Our target was a DUF2922 domain-containing protein from Secundilactobacillus odoratitofui. The site was a largely hydrophobic patch where a helix lay beside two strands, with loops along its edges, and the binder was a nanobody. Every structure and binding effect here was computed, and nothing was measured.

Target sequence: MTMIPIIDSLTATLQLRFKDDEGKLHTFSFPKAAQDLPSDTVGEAMKTIAELNLFTRNGTQLYRKPVSGAYVNIKTNTIYSA

Starting nanobody: QVQLQESGGGLVQAGGSLRLSCAASGNTSSIYVIGWYRQAPGKEREFVAGIDSDGPGYADSVKGRFTISRDNAKNTVYLQMNSLKPEDTAVYYCAAYDLRYLRAYWGQGTQVTVSS

This is the structural model for those sequences.
Amino acid sequence: MTMIPIIDSLTATLQLRFKDDEGKLHTFSFPKAAQDLPSDTVGEAMKTIAELNLFTRNGTQLYRKPVSGAYVNIKTNTIYSA
Amino acid sequence: QVQLQESGGGLVQAGGSLRLSCAASGNTSSIYVIGWYRQAPGKEREFVAGIDSDGPGYADSVKGRFTISRDNAKNTVYLQMNSLKPEDTAVYYCAAYDLRYLRAYWGQGTQVTVSS
């Protein structure tokens, strides 16, 4: 009988990168985002966040100019444990 | 599948106060209620007040007069509006964001009218 391996969910965090008014990069992370959002959907979402000043931090808009969106995964292979 | 219900608007004299409420209902598992925006006739919708993990934030025009608060158990946000001015006259909208599908939701709006 073949054992089916337990596969962890292959989920990525959607990271949206914006520039503020000084040109500094800021990352807004969506760890619960759906895994297959189309690029034009992400693009329109970023425009909405910027144009409507969504997710303001203490009255400061960090997410002013859209730059990019990416799904990011980090794999850790532990090679020693005490 | 998410509904936002604003309440508490009305007509008030300058210097008066109003308290707005916004409740989210329906499938709210990925919904984050942000706060309040407003739109005056002939103008674009503008941010008024919101709450994120770093605390409340306010537009410069309302700082010191408006206070936002959140009841997480009810998924409800409130806007206490004091020292109201005629320029605060607008339709006030509650906004929420679907963190899964990256979509904004808006309430139907509640009219606030401040007379001189």

Numbering ran sequentially along each chain, without an antibody scheme. A script chose the replacements, all in the nanobody, and each candidate was built on the running best and compared with it.

## Candidate 1

We began with G57->E in CDR2, plus Y97->F and L102->I in CDR3. G57 had grazed target N58 and G59. Y97 had lain against target F30, I49, L54 and F55, and L102 against target L14, F30, L37 and A45.

The candidate ranked about level, so the starting design stayed. Both CDR3 positions kept their partners, with I102 adding target A33. E57 gained a hydrogen bond to the target's N58 backbone, while framework Y37 lost one to the target's N53 backbone, perhaps an even trade.

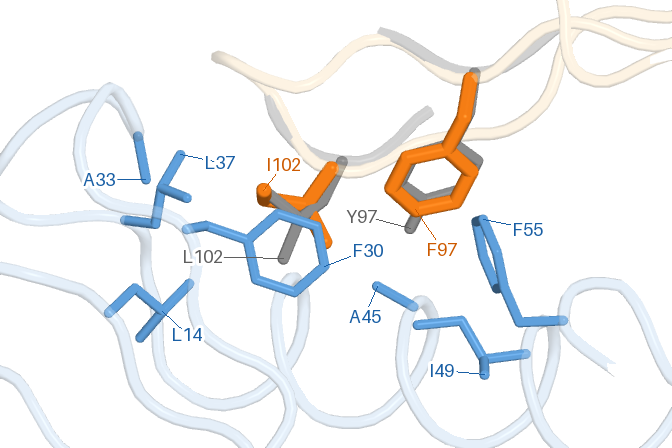
L102->I and Y97->F near target L14, F30, A45 and I49, with old side chains gray, new ones orange and target residues blue. Only one of the repeated predictions is pictured each time, with dashes for its possible hydrogen bonds; the text goes by what most predictions agree on, which may be fewer bonds.

## Candidate 2

Next, G57->E came with Y58->F and R100->L. G57 and Y58 had only brushed the loop around target G59, while R100 had rested on target A34 and shared a backbone hydrogen bond with it.

This ranked far lower, with no reliable pose to inspect. Since E57 had been tolerated before, suspicion fell on losing the hydroxyl at 58 or the charge at 100.

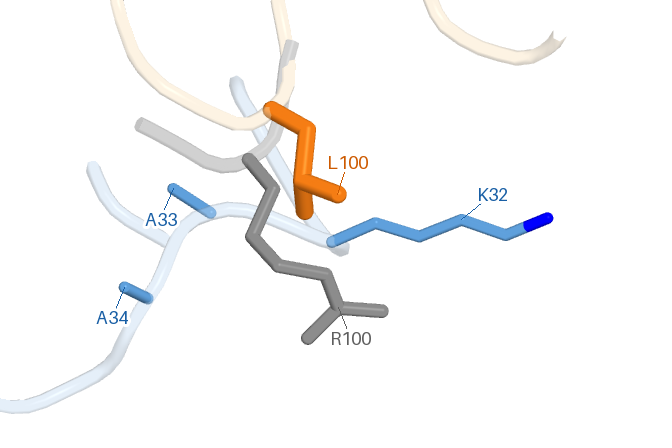
R100->L beside target K32, A33 and A34.

## Candidate 3

Here we had D54->Q, R100->N and L102->W. D54 had formed a salt bridge with target R57, R100 had held target A34, and L102 had sat between the target's strands and helix.

Predicted binding diminished sharply, and the model could not place the nanobody with confidence. Glutamine could not supply the salt bridge's charge, and tryptophan may have been too bulky.

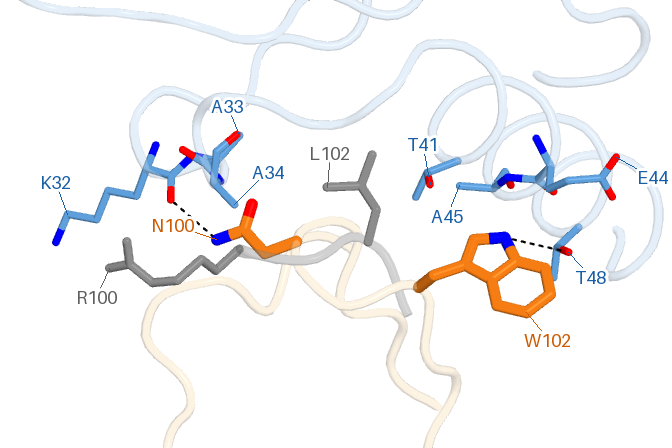
L102->W and R100->N near target A34, T41 and A45.

## Candidate 4

G57->E and Y97->F returned, now with R100->K. The old glycine had skimmed target N58 and G59, the tyrosine had covered the patch around target I49, and the arginine had met target A34.

This one ranked higher and became the running best. E57 lay against target T56 and R57 and hydrogen-bonded to the backbones of target N58 and G59, plausibly securing that loop. F97 kept its partners except target F55, and K100 preserved arginine's contacts. Candidate 1 had shared two of these replacements without gaining, so the combination seemed to matter.

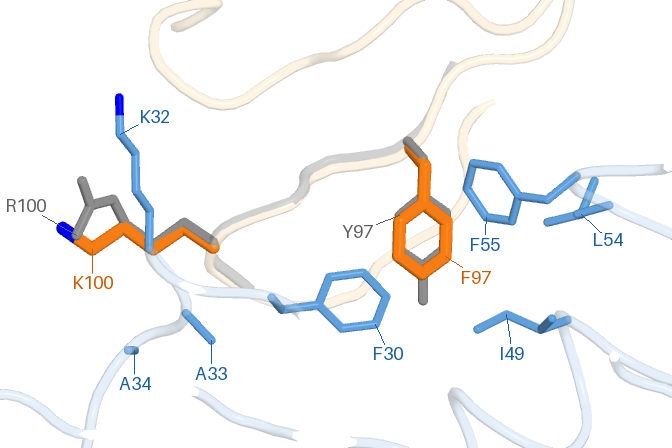
Y97->F and R100->K near target F30, A34, I49 and L54.

## Candidate 5

Now consider L99->V and Y101->A in CDR3, where L99 had touched target F30 and Y101 target A34.

The pair was predicted to diminish binding. V99 still reached target F30, but A101 only grazed target L37 and T41, and E57 lost both hydrogen bonds. The smaller side chains may have let the whole interface loosen.

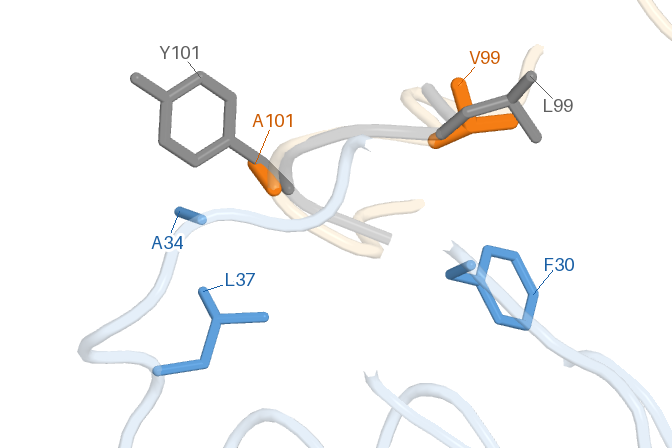
L99->V and Y101->A near target F30, A34 and L37.

## Candidate 6

This candidate combined D54->G, F97->S and L102->G. D54 had paired with target R57, F97 had contacted target F30, I49 and L54, and L102 target L14, F30 and A45.

It ranked far lower and gave no trustworthy pose. Removing a salt bridge and two large hydrophobic side chains probably left too little to hold the patch.

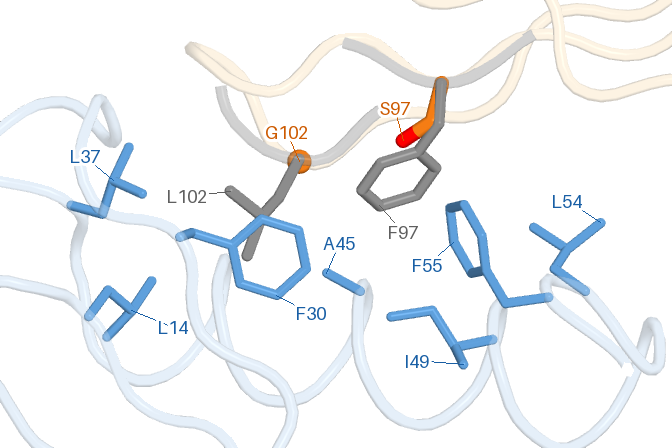
L102->G and F97->S, overlaid on the earlier pose, near target L14, F30 and I49.

## Candidate 7

Then came L99->F, K100->L and L102->Y. Both leucines had leaned on target F30, and the lysine on target A34.

A steep drop in predicted binding followed, with no dependable pose. Tyrosine may have crowded the space at 102, and leucine at 100 had also appeared in candidate 2, but neither was tested alone.

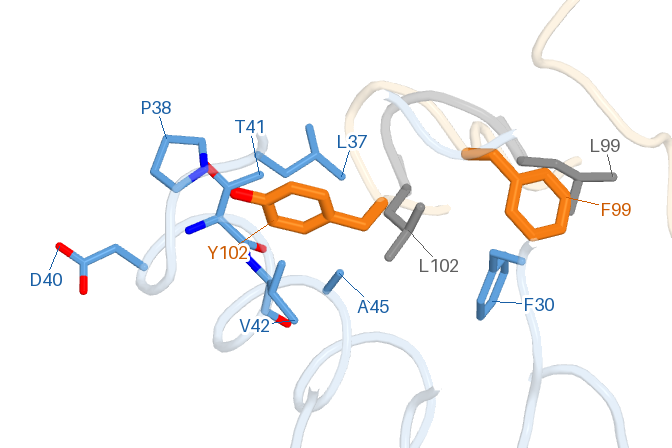
L102->Y and L99->F, overlaid on the earlier pose, near target F30, L37 and A45.

## Candidate 8

With D52->I and F97->P, we changed a CDR2 aspartate that scarcely reached target R57 and the ring lying on target F30, I49 and L54.

The result ranked far lower, and its placement was uncertain. Proline removed the aromatic surface and restricted the backbone, which could have reshaped CDR3.

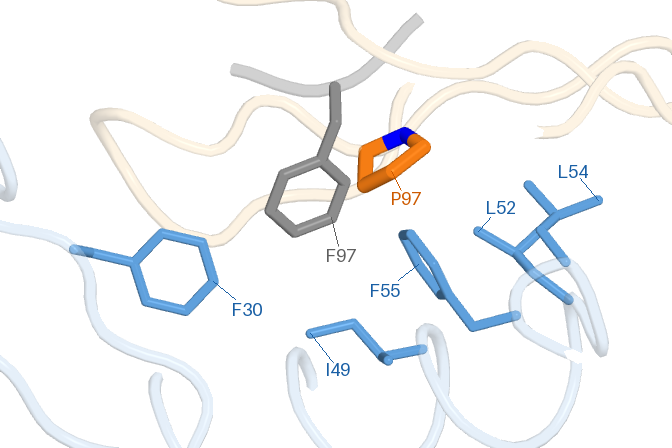
F97->P near target F30, I49, L54 and F55.

## Candidate 9

D52->E, F97->Y and Y101->R altered a faint contact with target R57, the ring against target I49, and the ring against target A34.

Together they were predicted to diminish binding greatly, and no convincing pose emerged. Tyrosine at 97 had sat on the patch in the starting design, so the other two replacements or the combination seemed likelier causes.

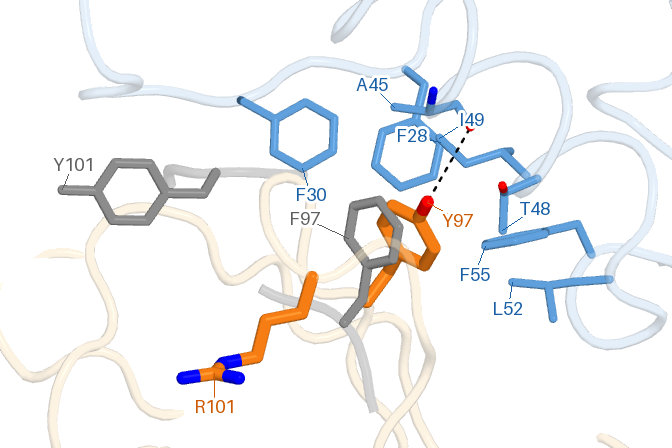
F97->Y and Y101->R near target F28, F30, I49 and F55.

## Candidate 10

Next were E57->S, F97->D and L102->N. E57 had hydrogen-bonded to the target's loop, while F97 and L102 had covered hydrophobic residues, including target F30.

The ranking fell far below the running best, without a credible pose. Burying charged or polar groups against hydrocarbon costs them their water, a likely problem here.

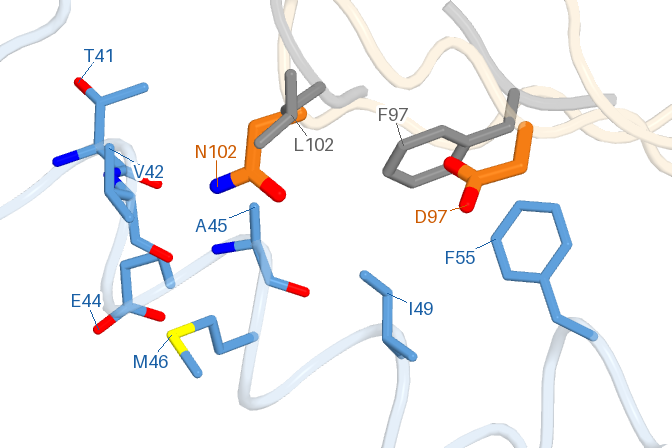
L102->N and F97->D, overlaid on the earlier pose, near target A45, I49 and F55.

## Candidate 11

I34->M in CDR1 joined F97->L and A104->W in CDR3. I34 had touched target L54 and F55, F97 had lain on target F30, I49 and L54, and A104 had just reached target T48.

This candidate ranked far lower. W104 spread over target T48, I49 and L54, but M34 and L97 made no consistent contact, and E57 lost its bond to target G59. The tryptophan may have displaced its neighbors, so one residue's new contacts could mislead.

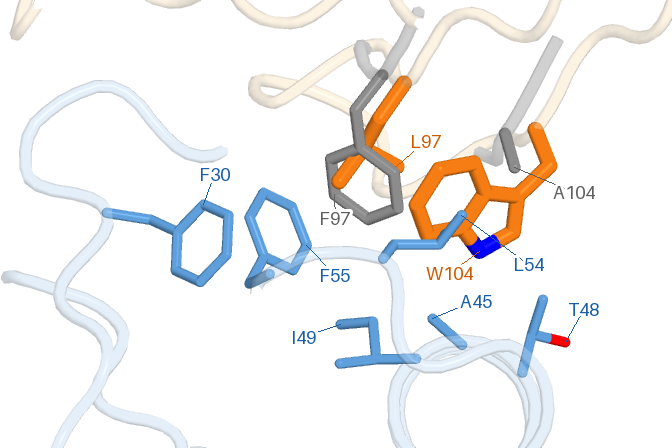
A104->W and F97->L near target T48, I49 and L54.

## Candidate 12

E57->S and F97->D reappeared, this time with L102->F. The old residues had contacted the target's N58 loop, I49 and L14, respectively.

Predicted binding again diminished heavily, and the pose was unresolved. Keeping 102 hydrophobic was not enough, perhaps because aspartate still faced the nonpolar patch.

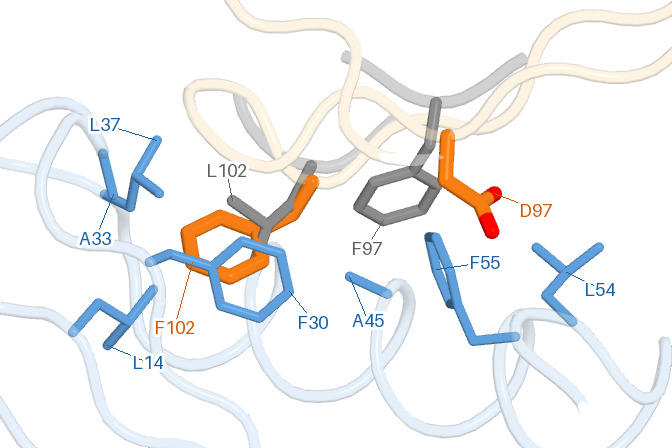
L102->F and F97->D, overlaid on the earlier pose, near target L14, F30 and F55.

## Candidate 13

F97->G, L99->N and L102->I changed three CDR3 residues that had all touched target F30.

The trio ranked far lower. N99 and I102 still met target F30, and Y37 gained a hydrogen bond to the target's L54 backbone. But G97 merely skimmed target L54 and F55, and I102 missed target L14, suggesting that too much hydrophobic cover had gone.

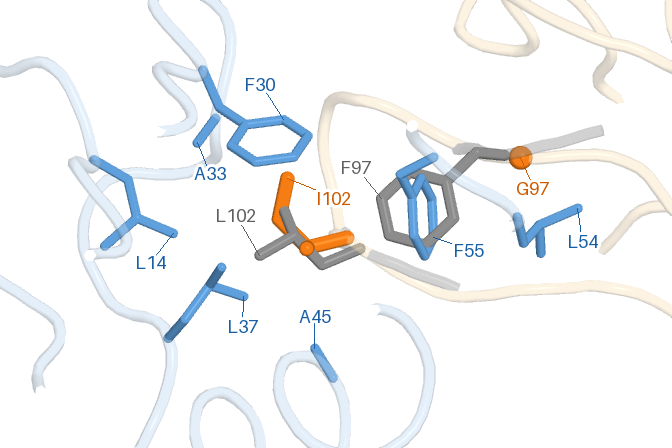
L102->I and F97->G near target L14, F30, L54 and F55.

## Candidate 14

Now take I34->F, L99->F and L102->I. I34 had rested on target L54 and F55, L99 on target F30, and L102 on target L14, F30 and A45.

These were predicted to boost binding, giving a new running best. F99 reached target F28, F30 and F55, and I102 added target A33 and L37. F34 hardly touched target L54, but the binder's V33 moved onto target L54 and F55. E57 lost its bond to target G59, and F97 left target L54. The wider aromatic contact at 99 plausibly outweighed those losses, though no replacement was isolated.

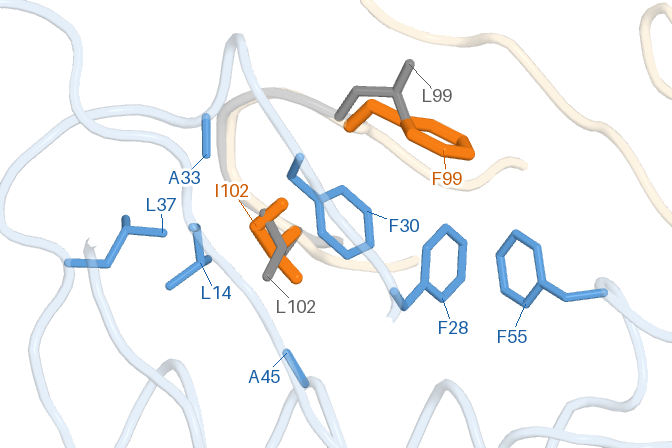
L102->I and L99->F near target L14, F28, F30 and F55.

## Candidate 15

V33->A changed the CDR1 residue lying on target L54 and F55, and A104->P changed one that had grazed target T48 and L52.

The pair ranked higher and was carried forward. The binder's A33 kept target F55, and P104 settled against target T48, while F97 left target F30 and I102 left target A33. The contacts did not readily explain the gain, though proline may have steadied CDR3.

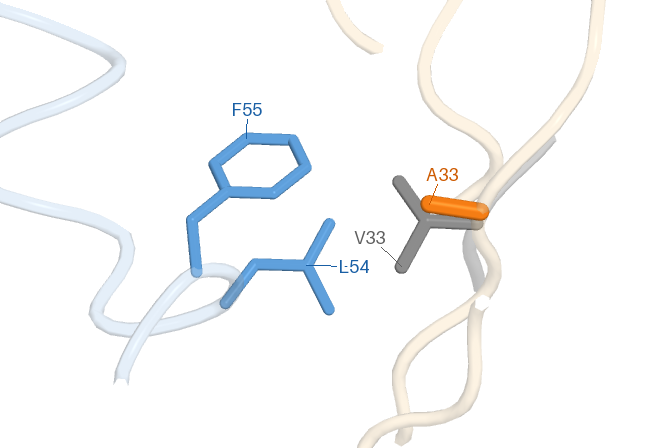
V33->A beside target L54 and F55.

## Candidate 16

Here the replacements were D54->Q, F99->Q and Y101->K. By now D54 only brushed target R57, while F99 met target F28, F30 and F55, and Y101 met target A34.

Binding was predicted to diminish severely, with no secure pose. Exchanging two rings for flexible polar side chains probably cost more than losing the weak aspartate contact.

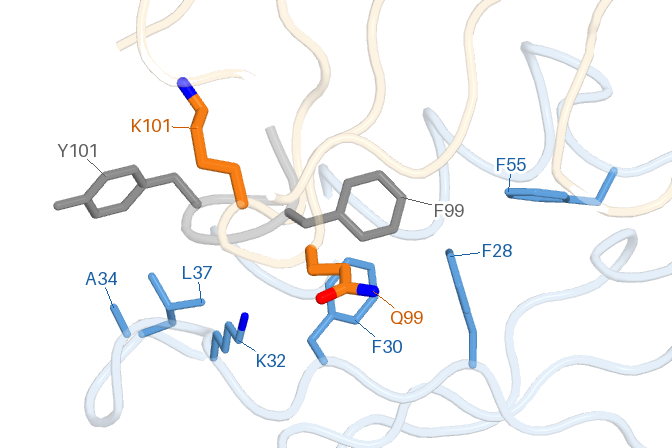
F99->Q and Y101->K near target F28, F30, A34 and F55.

## Candidate 17

F97->Y was paired with P104->S. F97 had contacted target I49, L52 and F55, and P104 target T48.

This ranked far lower. Y97 shifted to target L52 and L54, and S104 nearly lost target T48. The binder's Y32 gained target F28 and F30, while F99 traded target F28 for K32. The binder's A33 left target F55, and E57 lost its bond to target N58. The added hydroxyl or a looser loop may have shifted the interface.

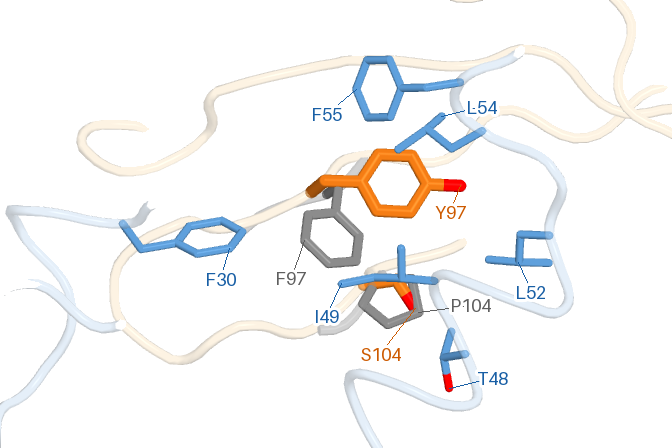
F97->Y and P104->S near target T48, I49, L52 and F55.

## What the predictions favored

The best design was candidate 15, which ranked far higher than the start and had a confidently predicted interface. It carried V33->A, I34->F, G57->E, Y97->F, L99->F, R100->K, L102->I and A104->P.

Final nanobody: QVQLQESGGGLVQAGGSLRLSCAASGNTSSIYAFGWYRQAPGKEREFVAGIDSDGPEYADSVKGRFTISRDNAKNTVYLQMNSLKPEDTAVYYCAAFDFKYIRPYWGQGTQVTVSS

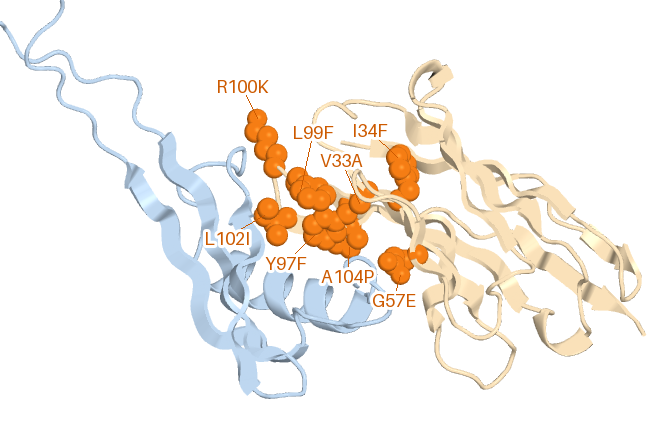
The whole final complex, with the target pale blue, the binder pale orange and side chains differing from the start as orange spheres.

So what did this target want? The predictions favored a hydrophobic CDR3: phenylalanine at 97 against target I49, L52 and F55, another at 99 against target F28, F30 and F55, and a branched aliphatic residue at 102 against target L14, F30 and A45.

Around that core, they favored lysine at 100 and tyrosine at 101 beside target A34, proline at 104 on target T48, and a small residue at 33 on target F55. Glutamate at 57 hydrogen-bonded to the backbones of target N58 and G59. From the framework, Y37 and W106 met target L52, and F47 met target N53 and L54.

Replacements always came in groups, so the warnings were inferences too. The predictions argued against small or polar residues at 97, polar ones at 99, uncharged ones at 100, losing the ring at 101, and aromatic bulk at 102 or 104.